Q: What surface of the target does the binder cover?

A: The target is a fucose binding protein from Marinomonas. The binder covers a short helix near its N-terminus, along with neighboring loops and strand edges that mix hydrophobic and charged side chains. All structures and binding outcomes here are computed from models rather than measured.

Q: The target sequence is: MLYNIPSLITPELLYAMRAMGHGDELLITDANFPATSHGQECIRLSGVNSSEALAAILTLLPIDTFVDNPFITMEVVDQPDITPPTVQHFAQIIKEETAFRSSPVGLERFEFYERAKKAFVIIQTSDIRPYANIIIKKGVINHAN

The starting 65-residue minibinder is: GRQERFRVVLKLLRELEEEAKKKNFKGVIETLEKIKDYLENNGDPEEVEEDMQIAIYIVFKTLNQ

Computed backbone of the complex, before any changes:
């Protein structure tokens, strides 16, 4: 448990990831996201951006491979075909840290906020970049033999 | 359900951290006991040991700051 845990993974975040069930969603947000508006528990990670949080979380959180879209981001308003630099960076991290090879799926802004209400836990970072929010669906721990 | 258990345990973990920051070791022991009792009565038995390891980790990390 204690070895190889990235330093930004606080004990609260460890507990949150352990407490999530298969198919529960974790939301990583920027500093301005209204994280407490809908009654979800929020864990604040100070001093890191959403990309750093994503990379660390993906070293521990198994990803649901039974769905086509385990990674969800917000579309650029009125420009759904644009992939902002933050989402490009998320896609690269996902490729580096997981076996998943598709890009995150963008949702229109209102749809993203509606999906975010279903999150089991919100991890709020200090990120000030636009579109620095991502929803991740937990899978099962793979003990392949 | 799971959300209510998550909220309760997370609150207790935050209390545990505060007691550890204050070096109130009686409070640390008492809060650890509360967490264990809650998990044993409201959780999955297979998860209790792992969750208690996380609770002990928060105390260890806090005391070494």
């Amino acid at each position: 448990m204690l070895y190889n845990i990235p330093s930004l993974i606080t004990p609260e975040l460890l507990y949150a990831m352990r407490a999530m069930g298969h198919g529960d969603e974790l939301l990583i947000t920027d500093a301005n996201f209204p994280a407490t508006s809908h009654g979800q528990e929020c864990i604040r990670l100070s001093g890191v951006n959403s990309s750093e949080a994503l990379a660390a979380i993906l070293t521990l959180l198994p990803i649901d491979t039974f769905v086509d879209n385990p990674f969800i981001t917000m579309e650029v308003v009125d420009q759904p075909d644009i992939t902002p630099p933050t989402v490009q960076h998320f896609a690269q991290i996902i490729k580096e840290e997981t076996a998943f090879r598709s890009s995150p799926v963008g949702l229109e802004r209102f749809e993203f906020y509606e999906r975010a209400k279903k999150a089991f836990v919100i991890i709020q970072t200090s990120d000030i970049r636009p579109y620095a929010n991502i929803i991740i669906k937990k899978g099962v721990i793979n003990h392949a033999n | 359900g799971r959300q209510e258990r998550f909220r309760v345990v997370l609150k207790l973990l935050r209390e545990l951290e505060e007691e550890a920051k204050k070096k109130n070791f009686k409070g640390v022991i008492e809060t650890l006991e509360k967490i264990k009792d809650y998990l044993e009565n409201n959780g999955d038995p297979e998860e209790v040991e792992e969750d208690m390891q996380i609770a002990i980790y928060i105390v260890f990390k806090t005391l070494n700051q």

How do they meet?

A: The binder's first helix runs from target Asp24 and Phe120 to Glu12 and Glu41. Its third helix lies along target Arg18, Leu14 and Pro11, and both helices touch target Tyr15. This design is the first reference, and stays so until a variant is carried forward. Substitutions always belong to the binder, and the residues they touch to the target.

Q: The first variant has Arg5Lys, Arg14Phe and Tyr57Gln. Arg5 grazes target Tyr15, Arg14 forms salt bridges with Glu12 and Glu41 and a hydrogen bond to the Cys42 backbone, and Tyr57 rests on Leu2, Pro11 and Leu14. Is it predicted to bind more strongly?

A: No, about equally. Phe14 only packs against target Glu12, and Gln57 just brushes Pro11. Small gains elsewhere, such as binder Leu10 reaching target Ile43, may offset the losses.

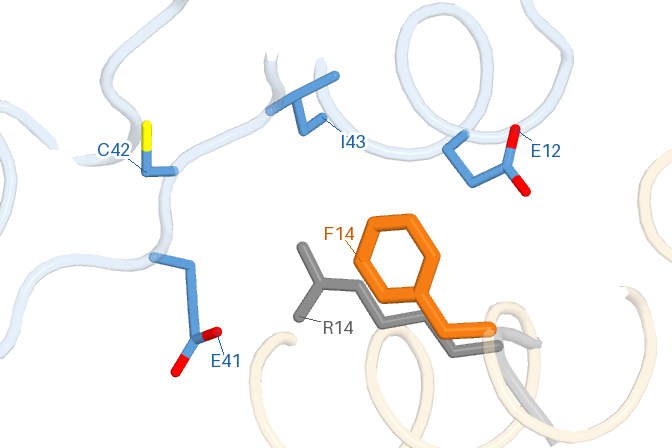
Arg14Phe near target Glu12, Glu41 and Cys42, with the old side chain gray, the new one orange and target residues blue. Throughout, dashed lines are the polar contacts of just the one model drawn; the text follows the consensus of the predictions, so the two can differ.

Q: Next come Phe6Met, Val9Trp, Glu47Gln and Ile54Tyr. Phe6 sits among target Tyr15, Ala16, Glu41, Phe120 and Val121. Val9 touches Tyr15, Glu47 pairs with Arg18, and Ile54 covers Met1, Pro11, Leu14 and Tyr15. Does this enhance predicted affinity, reduce it or leave it alone?

A: It reduces it greatly, and no reliable binding arrangement emerges. Larger rings at 9 and 54 might crowd target Tyr15.

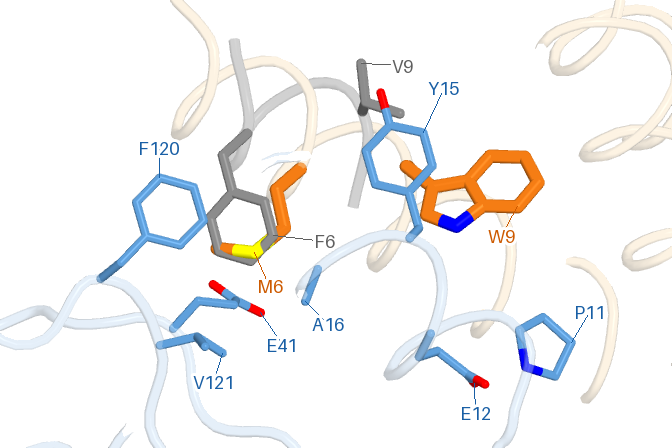
Phe6Met and Val9Trp near target Tyr15, Ala16 and Phe120.

Q: How does Arg2Glu with Leu10Arg, Glu17Trp and Tyr57Thr rank? Arg2 pairs with target Asp24, Leu10 lies against Glu12 and Glu41, Glu17 sits near the like-charged Glu12, and Tyr57 covers the Pro11 patch.

A: Far below the reference in the predictions, with its placement uncertain. Glu2 could repel target Asp24, and Arg10 may fit poorly where leucine packs.

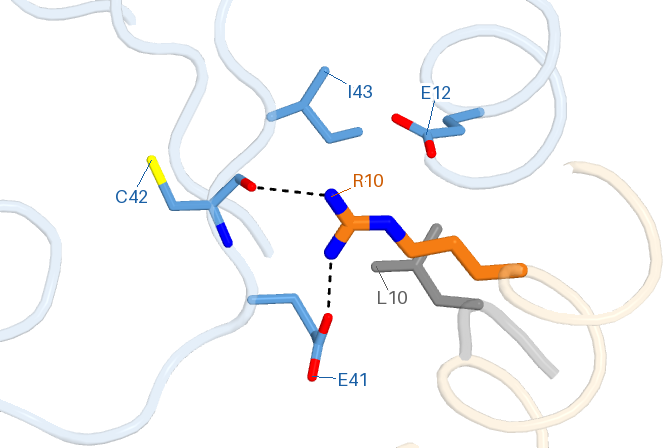
Leu10Arg near target Glu12, Glu41 and Ile43.

Q: Do Phe6Glu, Asp51Val and Tyr57Leu make the modelled binder stick better? Phe6 fills the pocket beside target Phe120, Asp51 touches Tyr15 and pairs with Arg18, and Tyr57 lies over Pro11.

A: No, predicted binding is much worse, and the model cannot settle on a complex. A carboxylate in a largely hydrophobic pocket, next to target Glu41, is a plausible cause.

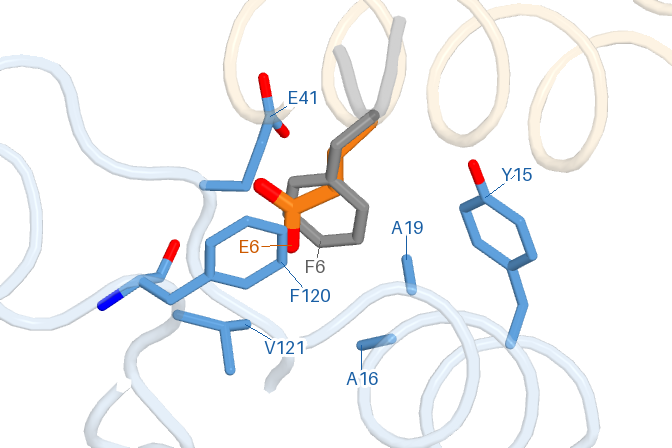
Phe6Glu near target Tyr15, Glu41, Phe120 and Val121.

Q: Glu47Asn, Glu50Asp and Asp51Leu alter the acidic residues around target Arg18. Glu50 also touches Met1, and Asp51 touches Tyr15. Is this a stronger predicted binder?

A: No, a far weaker one, with no dependable pose. Removing two negative charges and shortening the third may leave target Arg18 poorly partnered.

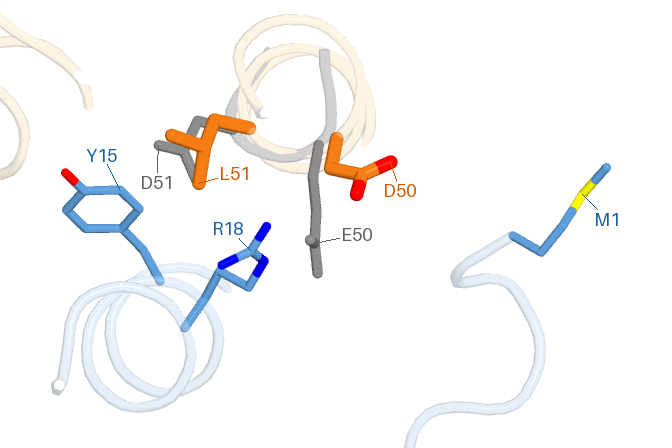
Asp51Leu and Glu50Asp near target Met1, Tyr15 and Arg18.

Q: Consider Gln3Arg, Phe6Leu, Tyr57Leu and Lys61Arg. Gln3 lies on target Phe120 and hydrogen-bonds to its backbone, Phe6 fills the adjacent pocket, Tyr57 touches Leu2, Pro11 and Leu14, and Lys61 leans on Pro11. How is the predicted effect classified?

A: Strongly affinity-enhancing, so this variant becomes the reference. Arg3 still rests on target Phe120 and hydrogen-bonds to the backbone of Lys118 and Ala119. Arg61 does likewise with Ile5, Pro6 and Ile9. Leu6 retains the pocket contacts, and Leu57 keeps Leu2 and Pro11. Arginine can donate hydrogen bonds to several carbonyls at once, which may anchor both ends of the interface, though no substitution is isolated.

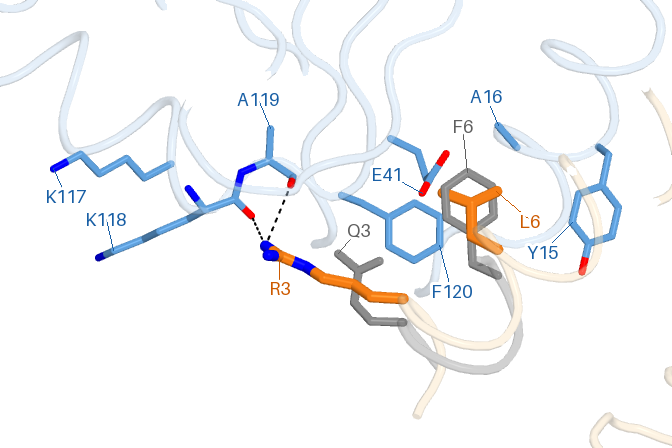
Phe6Leu and Gln3Arg near target Tyr15, Lys118, Ala119 and Phe120.

Q: Where do Arg3Leu, Leu6Met, Leu10Ala and Ile54Val rank together? Arg3 holds the target backbone, Leu6 fills the pocket, Leu10 touches Glu12, Glu41 and Ile43, and Ile54 covers Pro11, Leu14 and Tyr15.

A: Far below the new reference in predicted binding, without a trustworthy arrangement. Leucine cannot make arginine's side-chain hydrogen bonds, and smaller residues at 10 and 54 probably leave gaps.

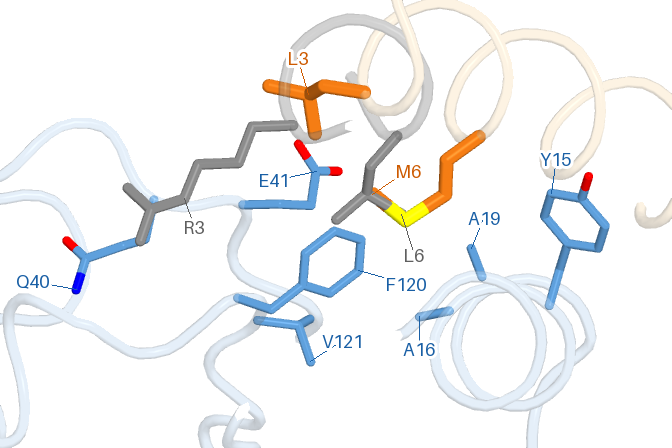
Leu6Met and Arg3Leu near target Tyr15, Glu41 and Phe120.

Q: Glu47 pairs with target Arg18, Glu50 rests against it, and Leu57 touches Leu2 and Pro11. Do Glu47Asp, Glu50Ile and Leu57Val improve predicted binding?

A: No, it stays roughly where it was. Asp47 preserves the salt bridge, Val57 keeps the same partners, and Ile50 only skims target Arg18. These positions seem to allow some latitude.

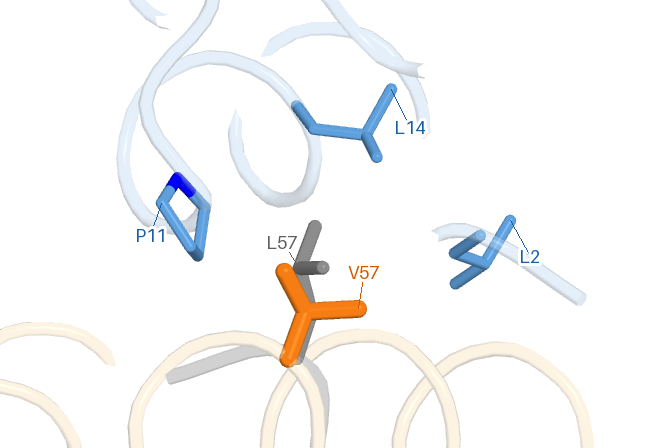
Leu57Val near target Leu2, Pro11 and Leu14.

Q: Is a variant with Val9Trp, Leu10His, Glu47Trp and Gln53Trp expected to bind more strongly? Val9 touches target Tyr15, Leu10 lies by Glu12, Glu41 and Ile43, Glu47 pairs with Arg18, and Gln53 has no stable partner.

A: No, far more weakly. Trp9 still touches target Tyr15, Trp53 finds no partner, and His10 adds hydrogen bonds to Glu41 and the Glu12 backbone. Trp47 loses the Arg18 salt bridge, which binder Asp44 takes up, and binder Arg3 releases Lys118. The new hydrogen bonds may not repay the cost of burying a polar ring.

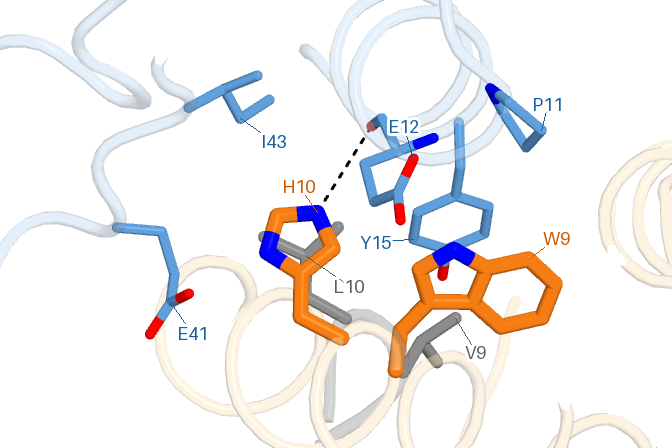
Leu10His and Val9Trp near target Glu12, Tyr15 and Glu41.

Q: How would you classify Arg5Lys with Gln53Glu and Arg61Tyr? Arg5 skims target Tyr15, Gln53 makes no lasting contact, and Arg61 bonds to the backbone of Ile5, Pro6 and Ile9.

A: As sharply affinity-reducing in the models. Lys5 and Glu53 change little, while Tyr61 merely rests on target Pro11. Losing the backbone hydrogen bonds is the likeliest explanation.

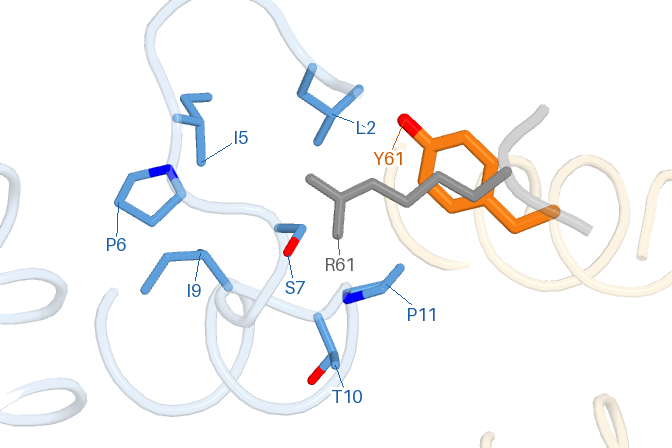
Arg61Tyr near target Ile5, Pro6, Ile9 and Pro11.

Q: Now take Val48Leu, Asp51Thr and Ile58Gln. Val48 has no regular target contact, Asp51 touches Tyr15 and pairs with Arg18, and Ile58 meets Pro11. Where does this variant rank?

A: Above the reference in predicted binding, and it is carried forward. Leu48 stays clear of the target, Thr51 keeps Tyr15, and Gln58 keeps Pro11. Binder Glu50 takes over pairing with target Arg18, while binder Glu47 hydrogen-bonds to Tyr15. A small, neutral, polar residue at 51 may suit this arrangement, but the credit belongs to the set.

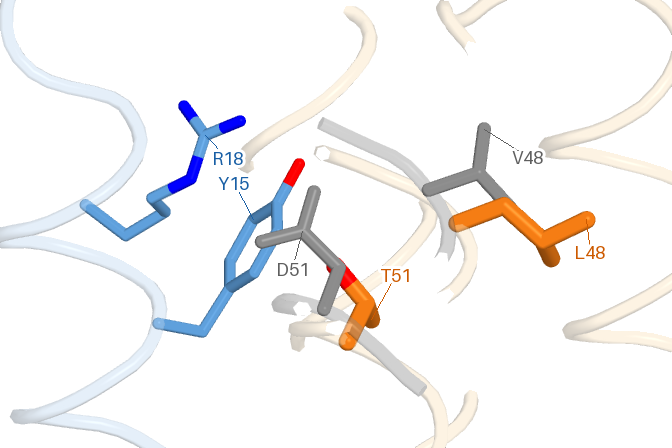
Asp51Thr and Val48Leu near target Tyr15 and Arg18.

Q: Does the binder stick better with Leu6Ala, Asp44Glu, Glu47Arg and Arg61Ala? Leu6 fills the pocket, loop residue Asp44 grazes target Arg18, Glu47 touches Tyr15 and Arg18, and Arg61 now bonds to the backbone of Ile5, Ser7 and Ile9.

A: No, predicted binding is much worse. Ala6 reaches only target Phe120, Glu44 and Ala61 lose contact, and Arg47 bonds to the Arg18 backbone. An underfilled pocket and a missing anchor probably both contribute.

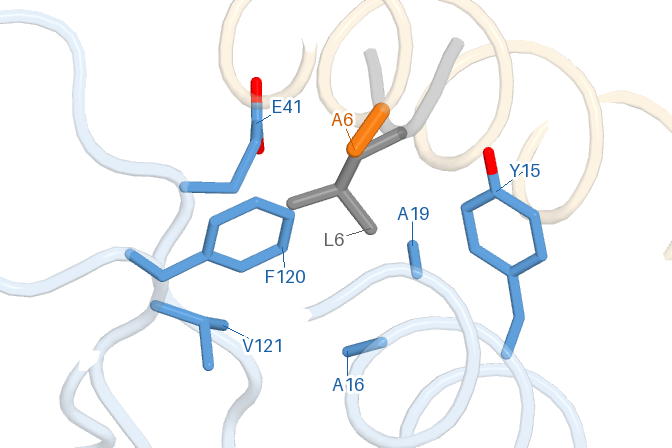
Leu6Ala near target Tyr15, Ala16, Phe120 and Val121.

Q: Leu10 packs against target Glu12, Glu41 and Ile43, Glu46 brushes Arg18, and Leu57 touches Leu2 and Pro11. Do Leu10Thr, Glu46Leu and Leu57Phe give a stronger predicted binder?

A: No, a much weaker one. Phe57 extends to target Ile5 and Leu14, and Leu46 remains peripheral. Thr10 hydrogen-bonds to Glu41 but loses Ile43, and binder Arg7 leaves Glu41. Hydrophobic packing at 10 may matter more than extra coverage at 57.

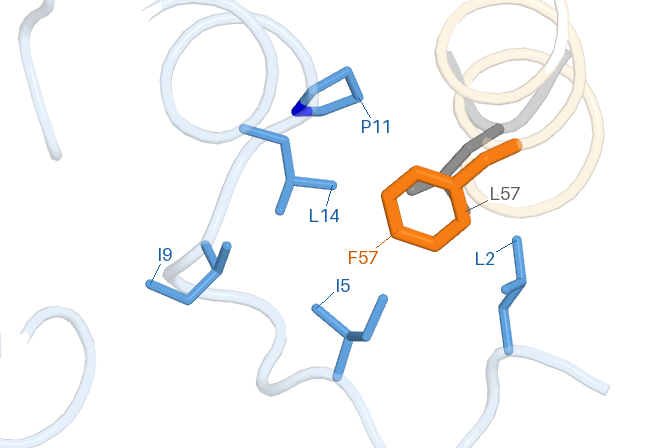
Leu57Phe near target Leu2, Ile5, Pro11 and Leu14.

Q: Which class fits Arg2Tyr, Glu46Asp and Glu47Tyr? Arg2 pairs with target Asp24 and touches Phe120, Glu46 skims Arg18, and Glu47 hydrogen-bonds to Tyr15 and rests on Arg18.

A: Affinity-reducing, by prediction. Tyr2 keeps both partners but trades the salt bridge for a hydrogen bond. Asp46 loses contact, and Tyr47 keeps only target Arg18. The weaker polar pairing may explain the decline.

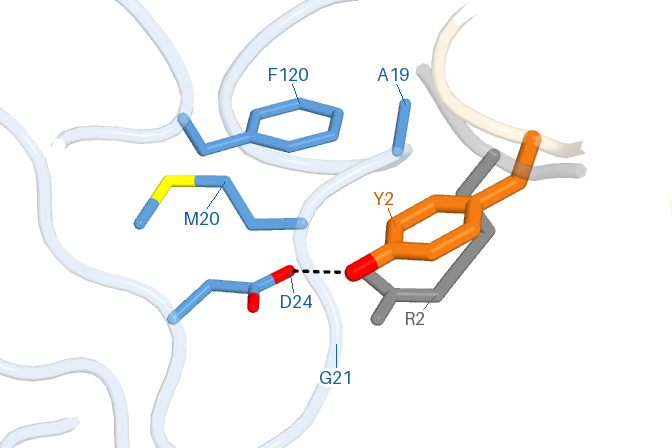
Arg2Tyr near target Asp24 and Phe120.

Q: How does Glu46Arg with Gln58Leu and Arg61Tyr rank? Glu46 is at the edge of target Arg18, Gln58 touches Pro11, and Arg61 grips the N-terminal loop's backbone.

A: Far below the reference in the models. Arg46 brings a like charge near target Arg18, Leu58 keeps Pro11, and Tyr61 makes no lasting contact. The lost anchor again looks costly, perhaps compounded by repulsion.

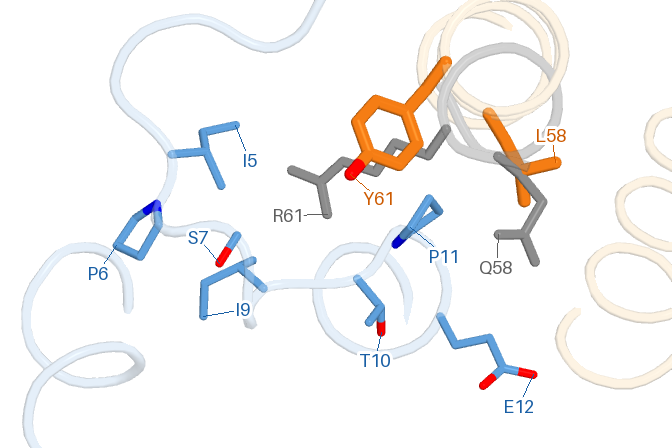
Arg61Tyr and Gln58Leu near target Ile5, Ser7, Ile9 and Pro11.

Q: Do Arg3Ile, Leu13Lys, Asp44Ala and Glu46Arg help it stick? Arg3 bonds to the backbone of target Lys118 and Ala119, Leu13 touches Glu12, and Asp44 and Glu46 graze Arg18.

A: No, predicted binding drops steeply, and the pose is uncertain. Isoleucine cannot replace those hydrogen bonds, and the binder becomes more positive near target Arg18. Either could contribute.

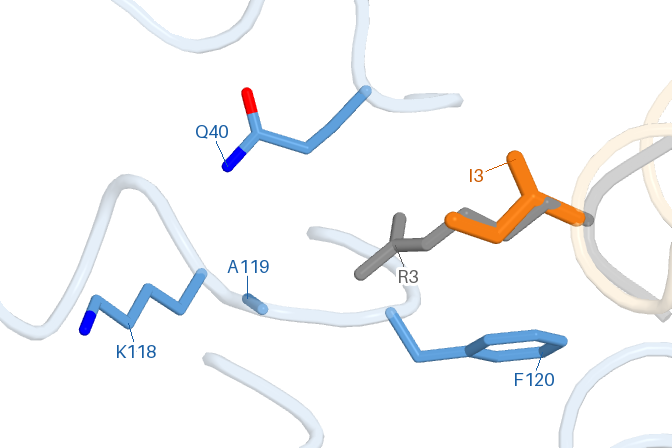
Arg3Ile, overlaid on the reference's pose, near target Lys118, Ala119 and Phe120.

Q: Is a variant with Arg3Lys, Arg7His, Leu10His and Gln53Phe predicted to be stronger? Arg3 holds the target backbone beside Phe120, Arg7 lies on Glu41, Leu10 meets Glu12, Glu41 and Ile43, and Gln53 brushes Leu2.

A: No, far weaker. Both histidines hydrogen-bond to target Glu41, and Phe53 reaches Tyr3 and Ile5. However, Lys3 loses the backbone bonds, and binder Arg14 releases target Cys42. Positive charge alone appears insufficient at 3.

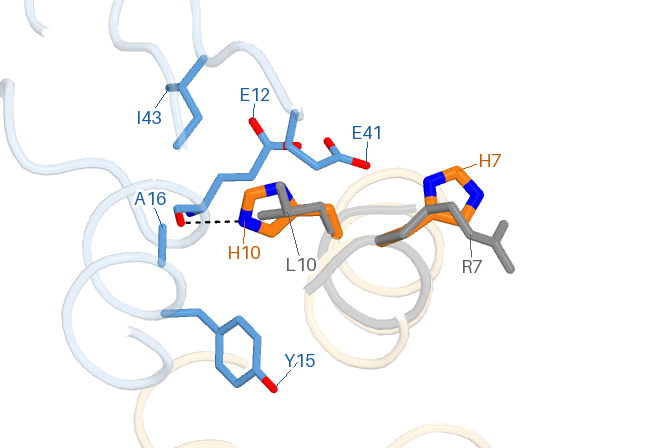
Leu10His and Arg7His near target Glu12, Glu41 and Ile43.

Q: How are Arg5Val, Arg7Met and Leu10Ala classified together? Arg5 skims target Tyr15, Arg7 rests on Glu41, and Leu10 spans Glu12, Glu41 and Ile43.

A: As strongly affinity-reducing in the predictions, with no convincing complex. Alanine probably leaves a gap at 10, and losing the arginines may lessen attraction to this acidic patch.

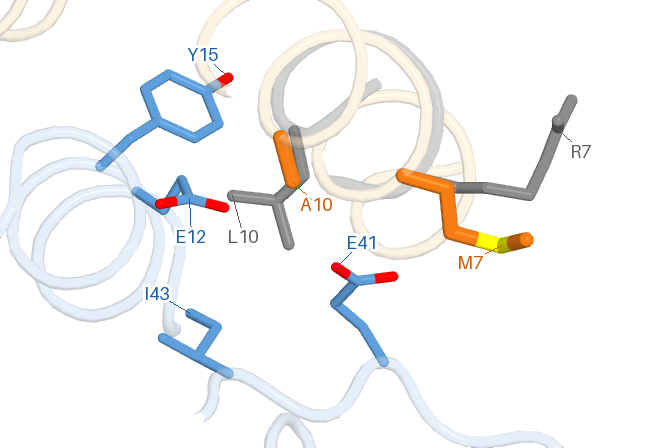
Leu10Ala and Arg7Met near target Glu12, Glu41 and Ile43.

Q: Which design is best overall?

A: The one combining Gln3Arg, Phe6Leu, Tyr57Leu and Lys61Arg with Val48Leu, Asp51Thr and Ile58Gln. It is predicted to bind far better than the start, with a confidently modelled interface.

Its sequence is: GRRERLRVVLKLLRELEEEAKKKNFKGVIETLEKIKDYLENNGDPEELEETMQIAILQVFRTLNQ

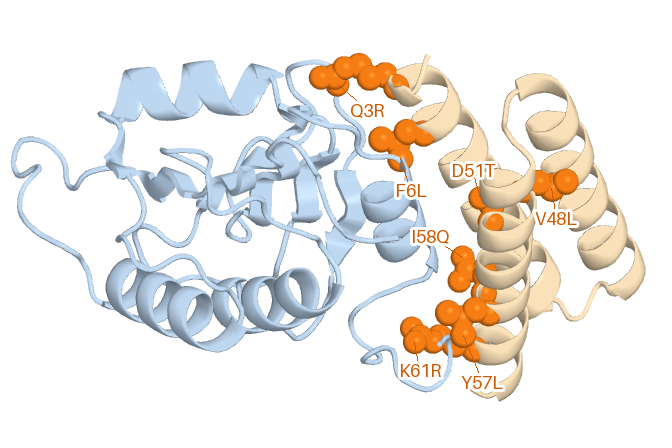
The final complex, with the target pale blue, the binder pale orange and side chains that differ from the start as orange spheres.

Q: What does this target want from a binder?

A: The predictions favor arginines at binder positions 3 and 61, hydrogen-bonding to the target backbone at Lys118 and Ala119 and along the N-terminal loop. Between them, they favor hydrophobic packing, with binder Leu6 beside target Tyr15 and Phe120, Leu10 against Ile43, and Ile54 over Pro11, Leu14 and Tyr15. Binder Arg2 complements target Asp24, while binder Glu47, Glu50 and Thr51 suit target Tyr15 and Arg18. Positions 14 and 57 appear more forgiving.

The predictions argue against replacing either anchoring arginine, putting small or polar residues at 6 or 10, and stripping the negative charge around target Arg18. Because the substitutions come in groups, these preferences are inferred from recurring patterns.